Replacements in an antibody Fv modelled against a Microviridae nonstructural protein

The target is a nonstructural protein from Microviridae sp., possibly a single domain of it: MKYVYSVFDKKAGVYCTPFVSHSDATATRDFRQAVNDPSTQVCKYASDFELFCLGAWDEDVGSLQPTASPVFVVNGMSLQEAS

The starting Fv, with heavy (H:) and light (L:) chains each numbered sequentially, is: VH: EVQLVESGGGLVQPGGSLRLSCAASGYTFDDKFMHWVRQAPGKGLEWVGMIMPFDQYTRFNPNFKDRFTISADTSKNTAYLQMNSLRAEDTAVYYCATLVDYAFTLGYWGQGTLVTVSS VL: DIQMTQSPSSLSASVGDRVTITCKSSQSISYNNGKNTYLAWYQQKPGKAPKLLIYWGDKLQSGVPSRFSGSGSGTDFTLTISSLQPEDFATYYCQQLLKAPFTFGQGTKVEIK

Backbone model:
């Protein structure tokens, strides 16, 4: 079982292109890396970006199982260490 | 069936150190933030910090600066709060708590362990 | 840091009363018309750990009686107990979950009249 994530851009009002990750922990680590990378917009505007889980990807049956609505995982400002 | 059990509390002199433990069971310890929250006698709740056990990522309440550190041992499903340079105002019950799935809220709490900092 | 201010600090009420507790944040913790409300409510009885009642501002935690409800948006939030029961005499805390440090309100003690 894997999971589908997206970063919500609060300024633009849209969810970025979704990606698959093994867990909230691995998705959070990837998001944290972007939030602390000076070359990204996510780092520059960390308070504008939030990580959401959109659902599960069941590899065994090829089923995408969306949540009823995006489920909040963590916001960018919570993960930024030196802004 | 989620269980969190704190231990390691006790009496300690000002300037001393103490390490608290939070043994976790009933869920995937590695994948959920573990939080530490404290409560001084007769006072409210104060967030101390959190750790992601998977990669040891931590965040702290600035009030605790360099005096406290948080760690986790994923082989033992245990989180730790190391407290140094203890002061009388650090006297409190210390709780560990973890998230309800998909909510990023503290749905599961341990019973707490009392730390008393006194001469 | 986001400061959380609860009111009242204490109240006395009778069984069956409707009780309202408010929590105010120093900055907005609610976005998208309340869809993103970073607020939880907890109940704590003496000698016990806090118990989660409400998450995301208005979602009832599993196993919590339906007489508890949460509402509000922006900076102003409310916990309501529609008909107070003997087991509801406790201290209640709000917590913001938008950004670290994830601060709590000072608490509201609900006492029997």

All structures and effects on binding described here are computed, not measured.

Round 1. H:F33W in CDR-H1 and L:Y31N in CDR-L1 together give a poorer predicted binder than the starting design, which remains the current lead. In the lead, H:Phe33 packs against target Thr28 on a helix, and L:Tyr31 against target Lys10 in a loop. The variant cannot be placed reliably. Tryptophan may be too bulky or asparagine too small, but their effects cannot be separated.

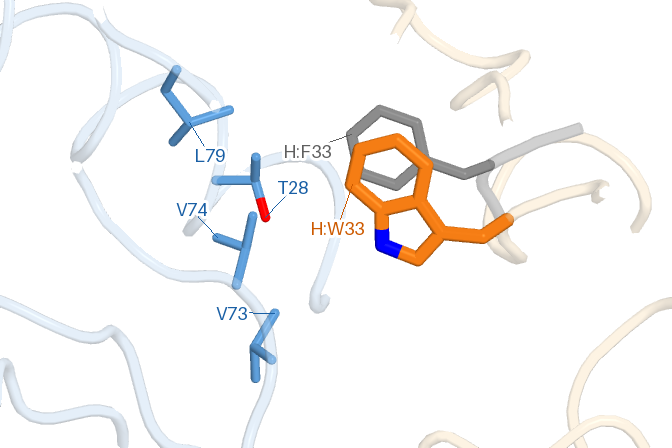
H:F33W with target Thr28, Val73, Val74 and Leu79, showing the old side chain in gray, the new one in orange and target residues in blue. Only one of the repeated predictions is pictured each time, with dashes for its possible hydrogen bonds; the discussion ignores those that don't recur across predictions.

Round 2. With L:N36D in CDR-L1, predicted binding is weaker, and the lead stands. L:Asn36 only grazes the target's strand residues Glu50 and Phe52, and the variant has no dependable pose. Aspartate is nearly the same size as asparagine, so repulsion from Glu50 is a plausible cause.

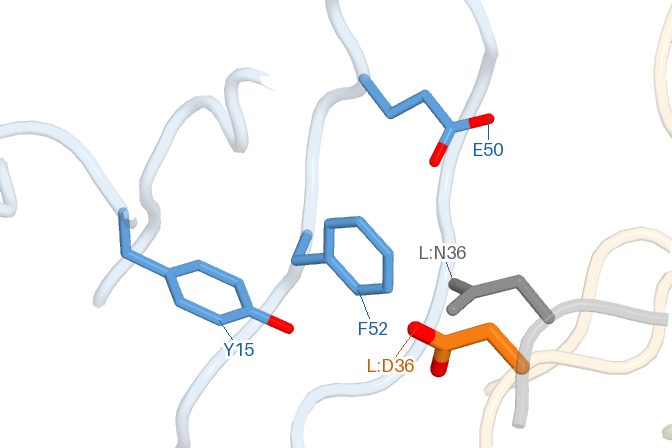
L:N36D with target Tyr15, Glu50 and Phe52.

Round 3. Combining H:F33M with L:N32S in CDR-L1 yields a poorer predicted binder, which is set aside. Methionine puts a flexible chain in place of the ring lying against target Thr28, while L:Asn32 has no consistent contact to lose. The new pose is uncertain, and this round alone cannot assign the loss.

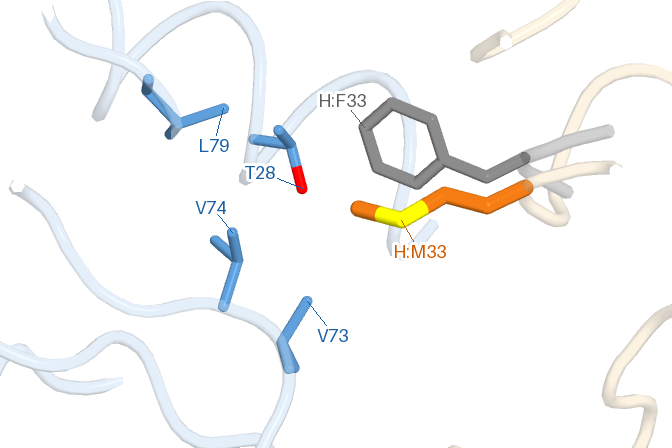
H:F33M with target Thr28, Val73, Val74 and Leu79.

Round 4. L:L97R in CDR-L3 leaves predicted binding essentially unchanged and is not adopted. Leucine and arginine both merely brush target Asn75, which may explain why a charge is tolerated. Hydrogen bonds appear elsewhere, from H:Tyr57 to target Glu81 and from L:Tyr38 to target Lys10, without a net benefit.

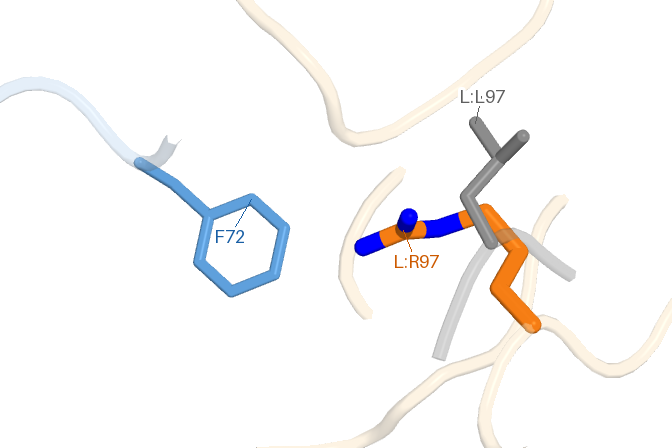
L:L97R with target Phe72.

Round 5. Predicted binding is weaker with H:D31H in CDR-H1 and L:K99F in CDR-L3, so neither is kept. In the lead, H:Asp31 rests on target Ala25 and L:Lys99 on target Met77, both helical residues. Phenylalanine might seem a natural partner for methionine, but the variant finds no convincing pose, and either new ring could be responsible.

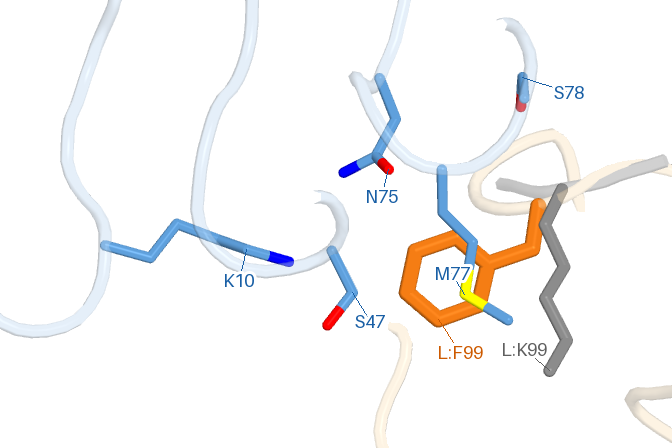
L:K99F with target Lys10, Asn75, Met77 and Ser78.

Round 6. H:G107D in CDR-H3, paired with L:F102Y in CDR-L3, makes a poorer predicted binder and is dropped. H:Gly107 has no lasting target contact, whereas L:Phe102 packs against target Ser78. No reliable pose emerges. Replacing glycine may constrain the loop, or the tyrosine hydroxyl may fit badly near Ser78.

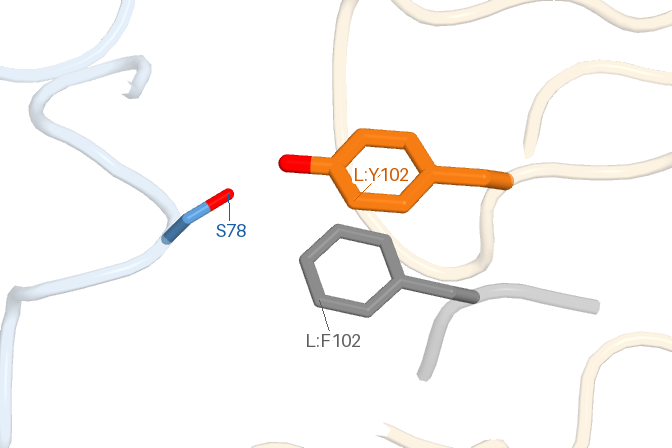
L:F102Y with target Ser78.

Round 7. L:N32S alone gives a better predicted binder, which becomes the current lead. Serine packs against target Lys10, which asparagine does not consistently reach, although the backbone of L:Leu98 loses its hydrogen bond to target Asn75. The smaller side chain may let CDR-L1 settle closer to the target loop. The result also points to H:F33M as the liability in round 3.

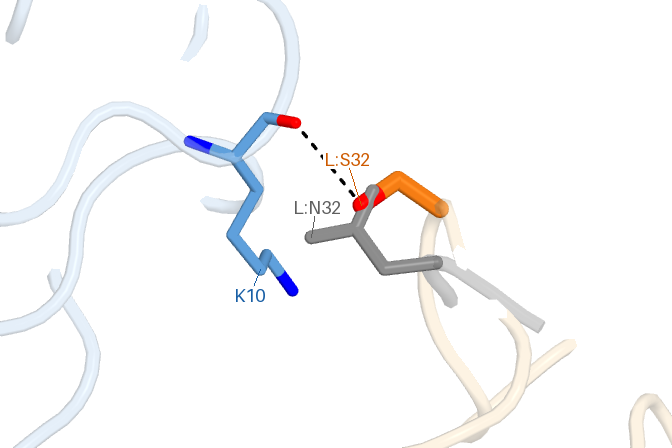
L:N32S with target Lys10, the old binder laid onto the new pose.

Round 8. With H:D55E in CDR-H2 and L:Y38N in CDR-L1, predicted binding is much weaker, and the lead is retained. H:Asp55 forms a salt bridge with target Arg32. L:Tyr38 hydrogen-bonds to target Glu50 and Asn75 and packs against Phe72 and Asn75. The variant's placement is unresolved. Glutamate keeps the charge but alters its reach, and asparagine is probably too short to do the tyrosine's work.

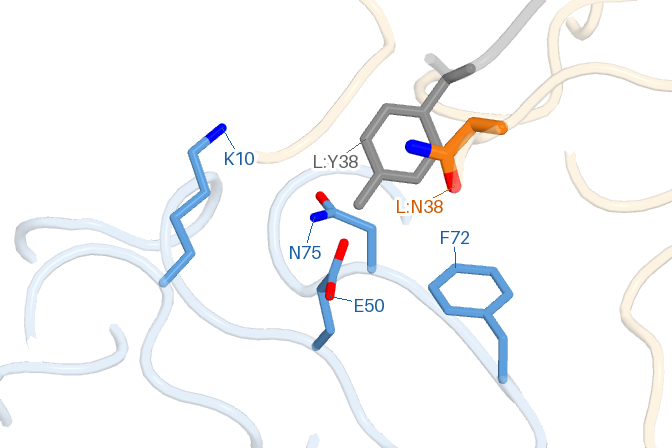
L:Y38N with target Lys10, Glu50, Phe72 and Asn75.

Round 9. H:F33D with L:S32E produces a far poorer predicted binder and is not carried forward. In the lead, H:Phe33 packs against target Thr28 and Leu79, a largely nonpolar surface that seems ill suited to aspartate. Glutamate could in principle pair with target Lys10, where L:Ser32 rests, but no trustworthy pose supports this.

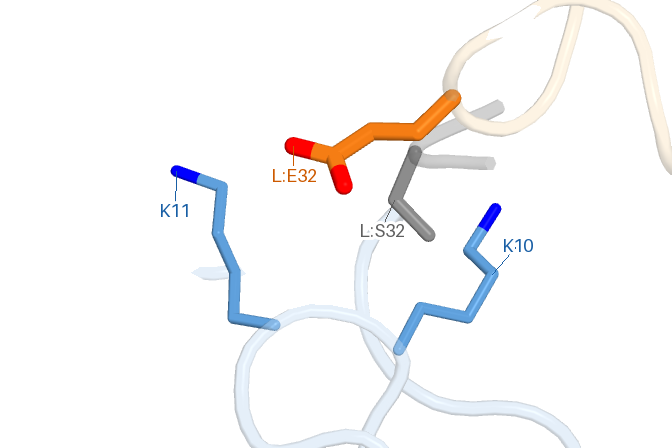
L:S32E with target Lys10 and Lys11, the variant laid onto the earlier design's pose.

Round 10. L:Y38V together with L:W56Y in CDR-L2 makes predicted binding much weaker, leaving the lead in place. Both original rings pack against target Phe72, and the variant cannot be positioned with confidence. Shrinking both probably reduces the cover over Phe72, and valine cannot supply the side-chain hydrogen bonds to target Glu50 and Asn75.

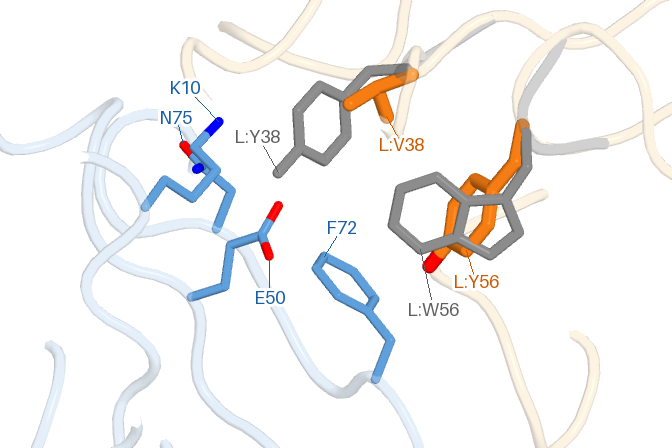
L:Y38V and L:W56Y with target Lys10, Glu50, Phe72 and Asn75, the variant laid onto the earlier design's pose.

Round 11. A poorer predicted binder results from H:M52L in CDR-H2 with L:S32D, and both are discarded. H:Met52 packs against target Ala25, whereas leucine only skims target Thr28 and Arg32. Aspartate loosens serine's contact with target Lys10 and forms no salt bridge despite its complementary charge. Either loss of packing could matter.

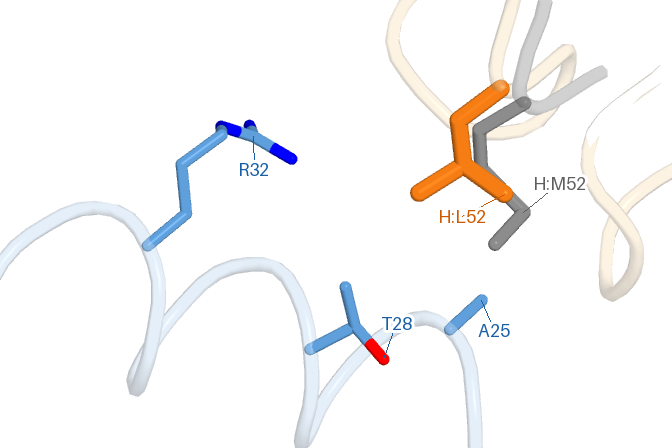
H:M52L with target Ala25, Thr28 and Arg32.

Round 12. Predicted binding is far weaker with H:D55W and L:Y38Q, so the lead holds. Tryptophan removes the charge that pairs with target Arg32. Glutamine can form hydrogen bonds but lacks the ring that lies on target Phe72. The pose is again indeterminate, and the blame cannot be divided.

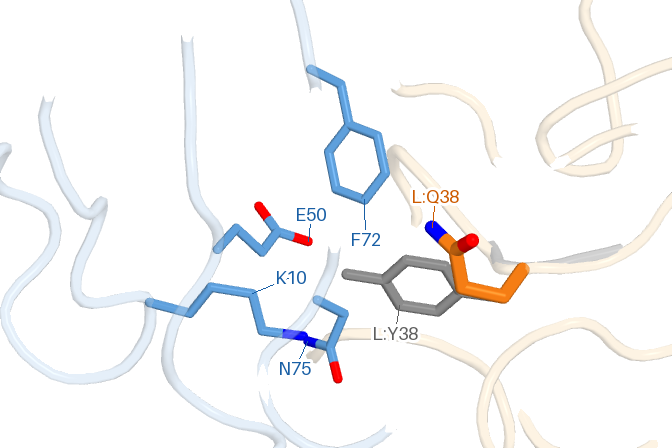
L:Y38Q with target Lys10, Glu50, Phe72 and Asn75, the variant laid onto the earlier design's pose.

Round 13. H:A103S and H:F104N, both in CDR-H3, give a better predicted binder and enter the current lead. H:Phe104 packs against target Val74, whereas asparagine packs against target Phe72 and hydrogen-bonds to Asn75. Serine, like alanine, only grazes Phe72. The L:Leu98 backbone regains its hydrogen bond to Asn75 and loses one to target Ser78. An amide may suit this partly polar strand, though neither replacement is tested alone.

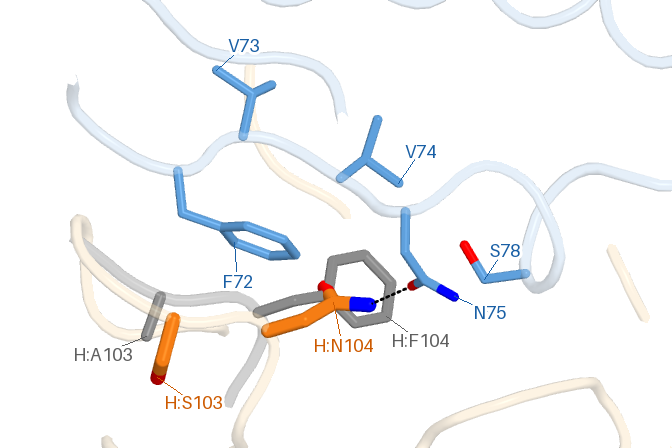
H:F104N and H:A103S with target Phe72, Val74, Asn75 and Ser78.

Round 14. With H:Y57W in CDR-H2 and H:T105S in CDR-H3, predicted binding is stronger, and both are carried forward. In the preceding lead, H:Tyr57 packs against target Arg32. Tryptophan keeps that contact, extends onto target Leu79 and hydrogen-bonds to Glu81, consistent with its broader ring and NH donor. Neither residue at H:105 steadily touches the target, although an indirect contribution remains possible.

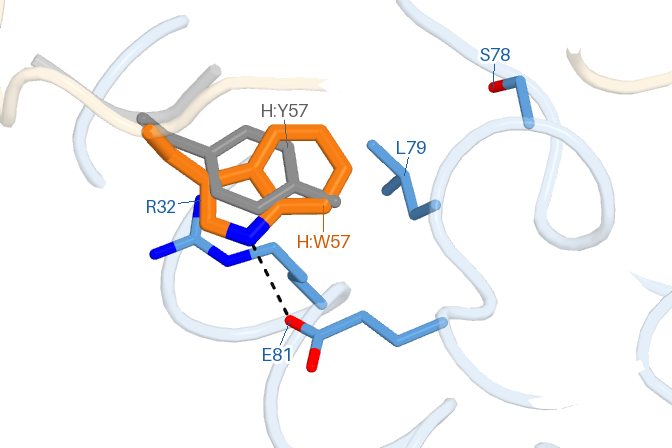
H:Y57W with target Arg32, Ser78, Leu79 and Glu81.

Round 15. H:M52L alone leaves predicted binding about the same and is not retained. Methionine now only lightly touches target Ala25 and Thr28. Leucine packs against Thr28, and H:Asp31 gains a contact with target Asp24, to no net advantage. This suggests that L:S32D accounts for the loss in round 11, though the lead has since changed.

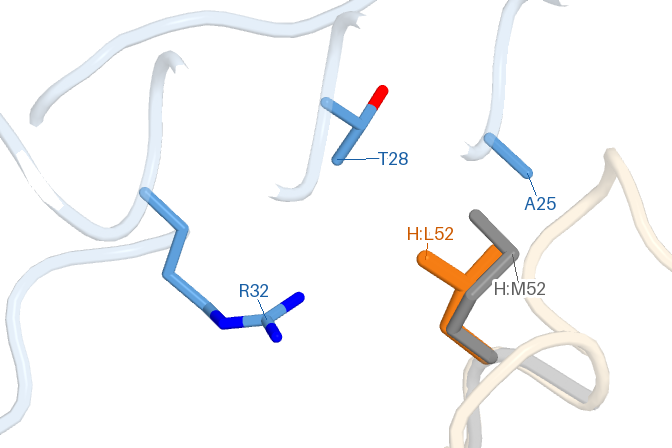
H:M52L with target Ala25, Thr28 and Arg32.

Round 16. L:Y38P with L:F102Y is a much poorer predicted binder, and the lead is unchanged. L:Tyr38 hydrogen-bonds to target Glu50 and packs against Phe72 and Asn75, while L:Phe102 rests on target Ser78. The variant has no credible pose. Proline lacks tyrosine's reach and hydroxyl and may distort CDR-L1, but L:F102Y, also present in round 6, may contribute.

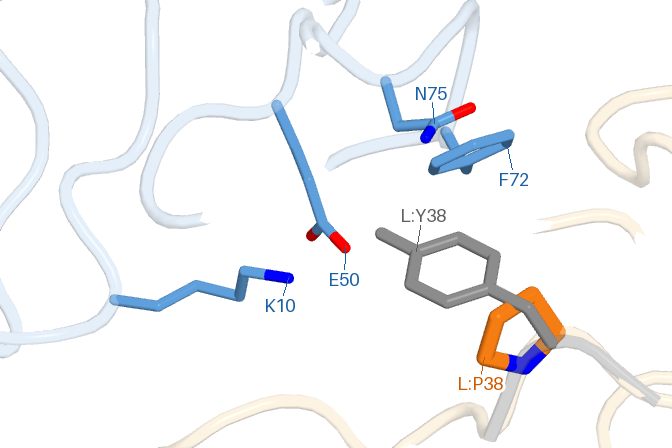
L:Y38P with target Lys10, Glu50, Phe72 and Asn75, the variant laid onto the earlier design's pose.

Round 17. H:V100N in CDR-H3 makes predicted binding stronger and joins the lead. Neither valine nor asparagine holds a target contact, so the contacts do not explain the gain. An effect on loop shape is one possibility.

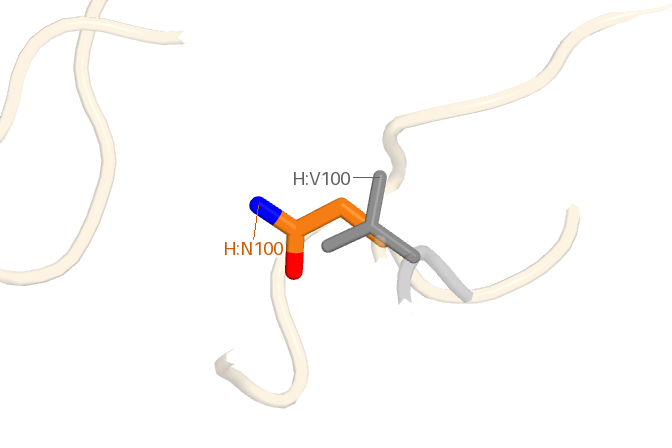
H:V100N, with no target residue close enough to be drawn.

The best design overall carries L:N32S, H:Y57W, H:V100N, H:A103S, H:F104N and H:T105S. It is a far better predicted binder than the starting Fv, and its interface is modelled with confidence.

Its sequence is: VH: EVQLVESGGGLVQPGGSLRLSCAASGYTFDDKFMHWVRQAPGKGLEWVGMIMPFDQWTRFNPNFKDRFTISADTSKNTAYLQMNSLRAEDTAVYYCATLNDYSNSLGYWGQGTLVTVSS VL: DIQMTQSPSSLSASVGDRVTITCKSSQSISYSNGKNTYLAWYQQKPGKAPKLLIYWGDKLQSGVPSRFSGSGSGTDFTLTISSLQPEDFATYYCQQLLKAPFTFGQGTKVEIK

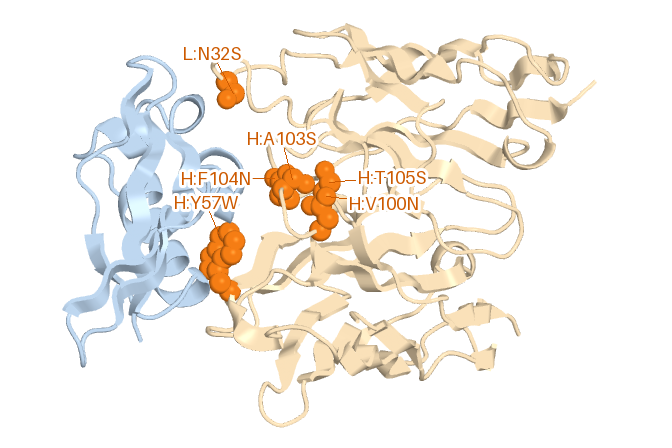
The final complex, with the target in pale blue, the binder in pale orange and side chains that differ from the start as orange spheres.

On the target's helices, the predictions favor phenylalanine at H:33 against Thr28 and Leu79, aspartate at H:55 opposite Arg32, and tryptophan at H:57 spanning Arg32 and Leu79 with a hydrogen bond to Glu81. H:Phe54 covers target Ala25 and Thr26, and H:Arg59 binds the backbone of target Ser78 and Gln80, though neither is varied. L:Leu98, L:Lys99 and L:Phe102 meet target Met77 and Ser78.

On the strands, the predictions favor aromatic cover for target Phe72 from L:Tyr38 and L:Trp56, with neutral hydrogen-bonding partners for the polar residues: L:Tyr38 and L:Asn36 for target Glu50, and H:Asn104 for target Asn75. Near target Lys10, which L:Tyr31 and L:Asn33 contact in the final model, they favor a small, uncharged serine at L:32. Asparagine at H:100 helps without a direct contact.

The predictions disfavor aspartate at L:36, and variants that place an acid at L:32 or replace H:Phe33, H:Asp55, L:Tyr38 or L:Phe102. Every variant lacking L:Tyr38 is a far poorer predicted binder. Apart from L:N36D, these warnings rest on paired replacements, so the cost of each alone remains uncertain.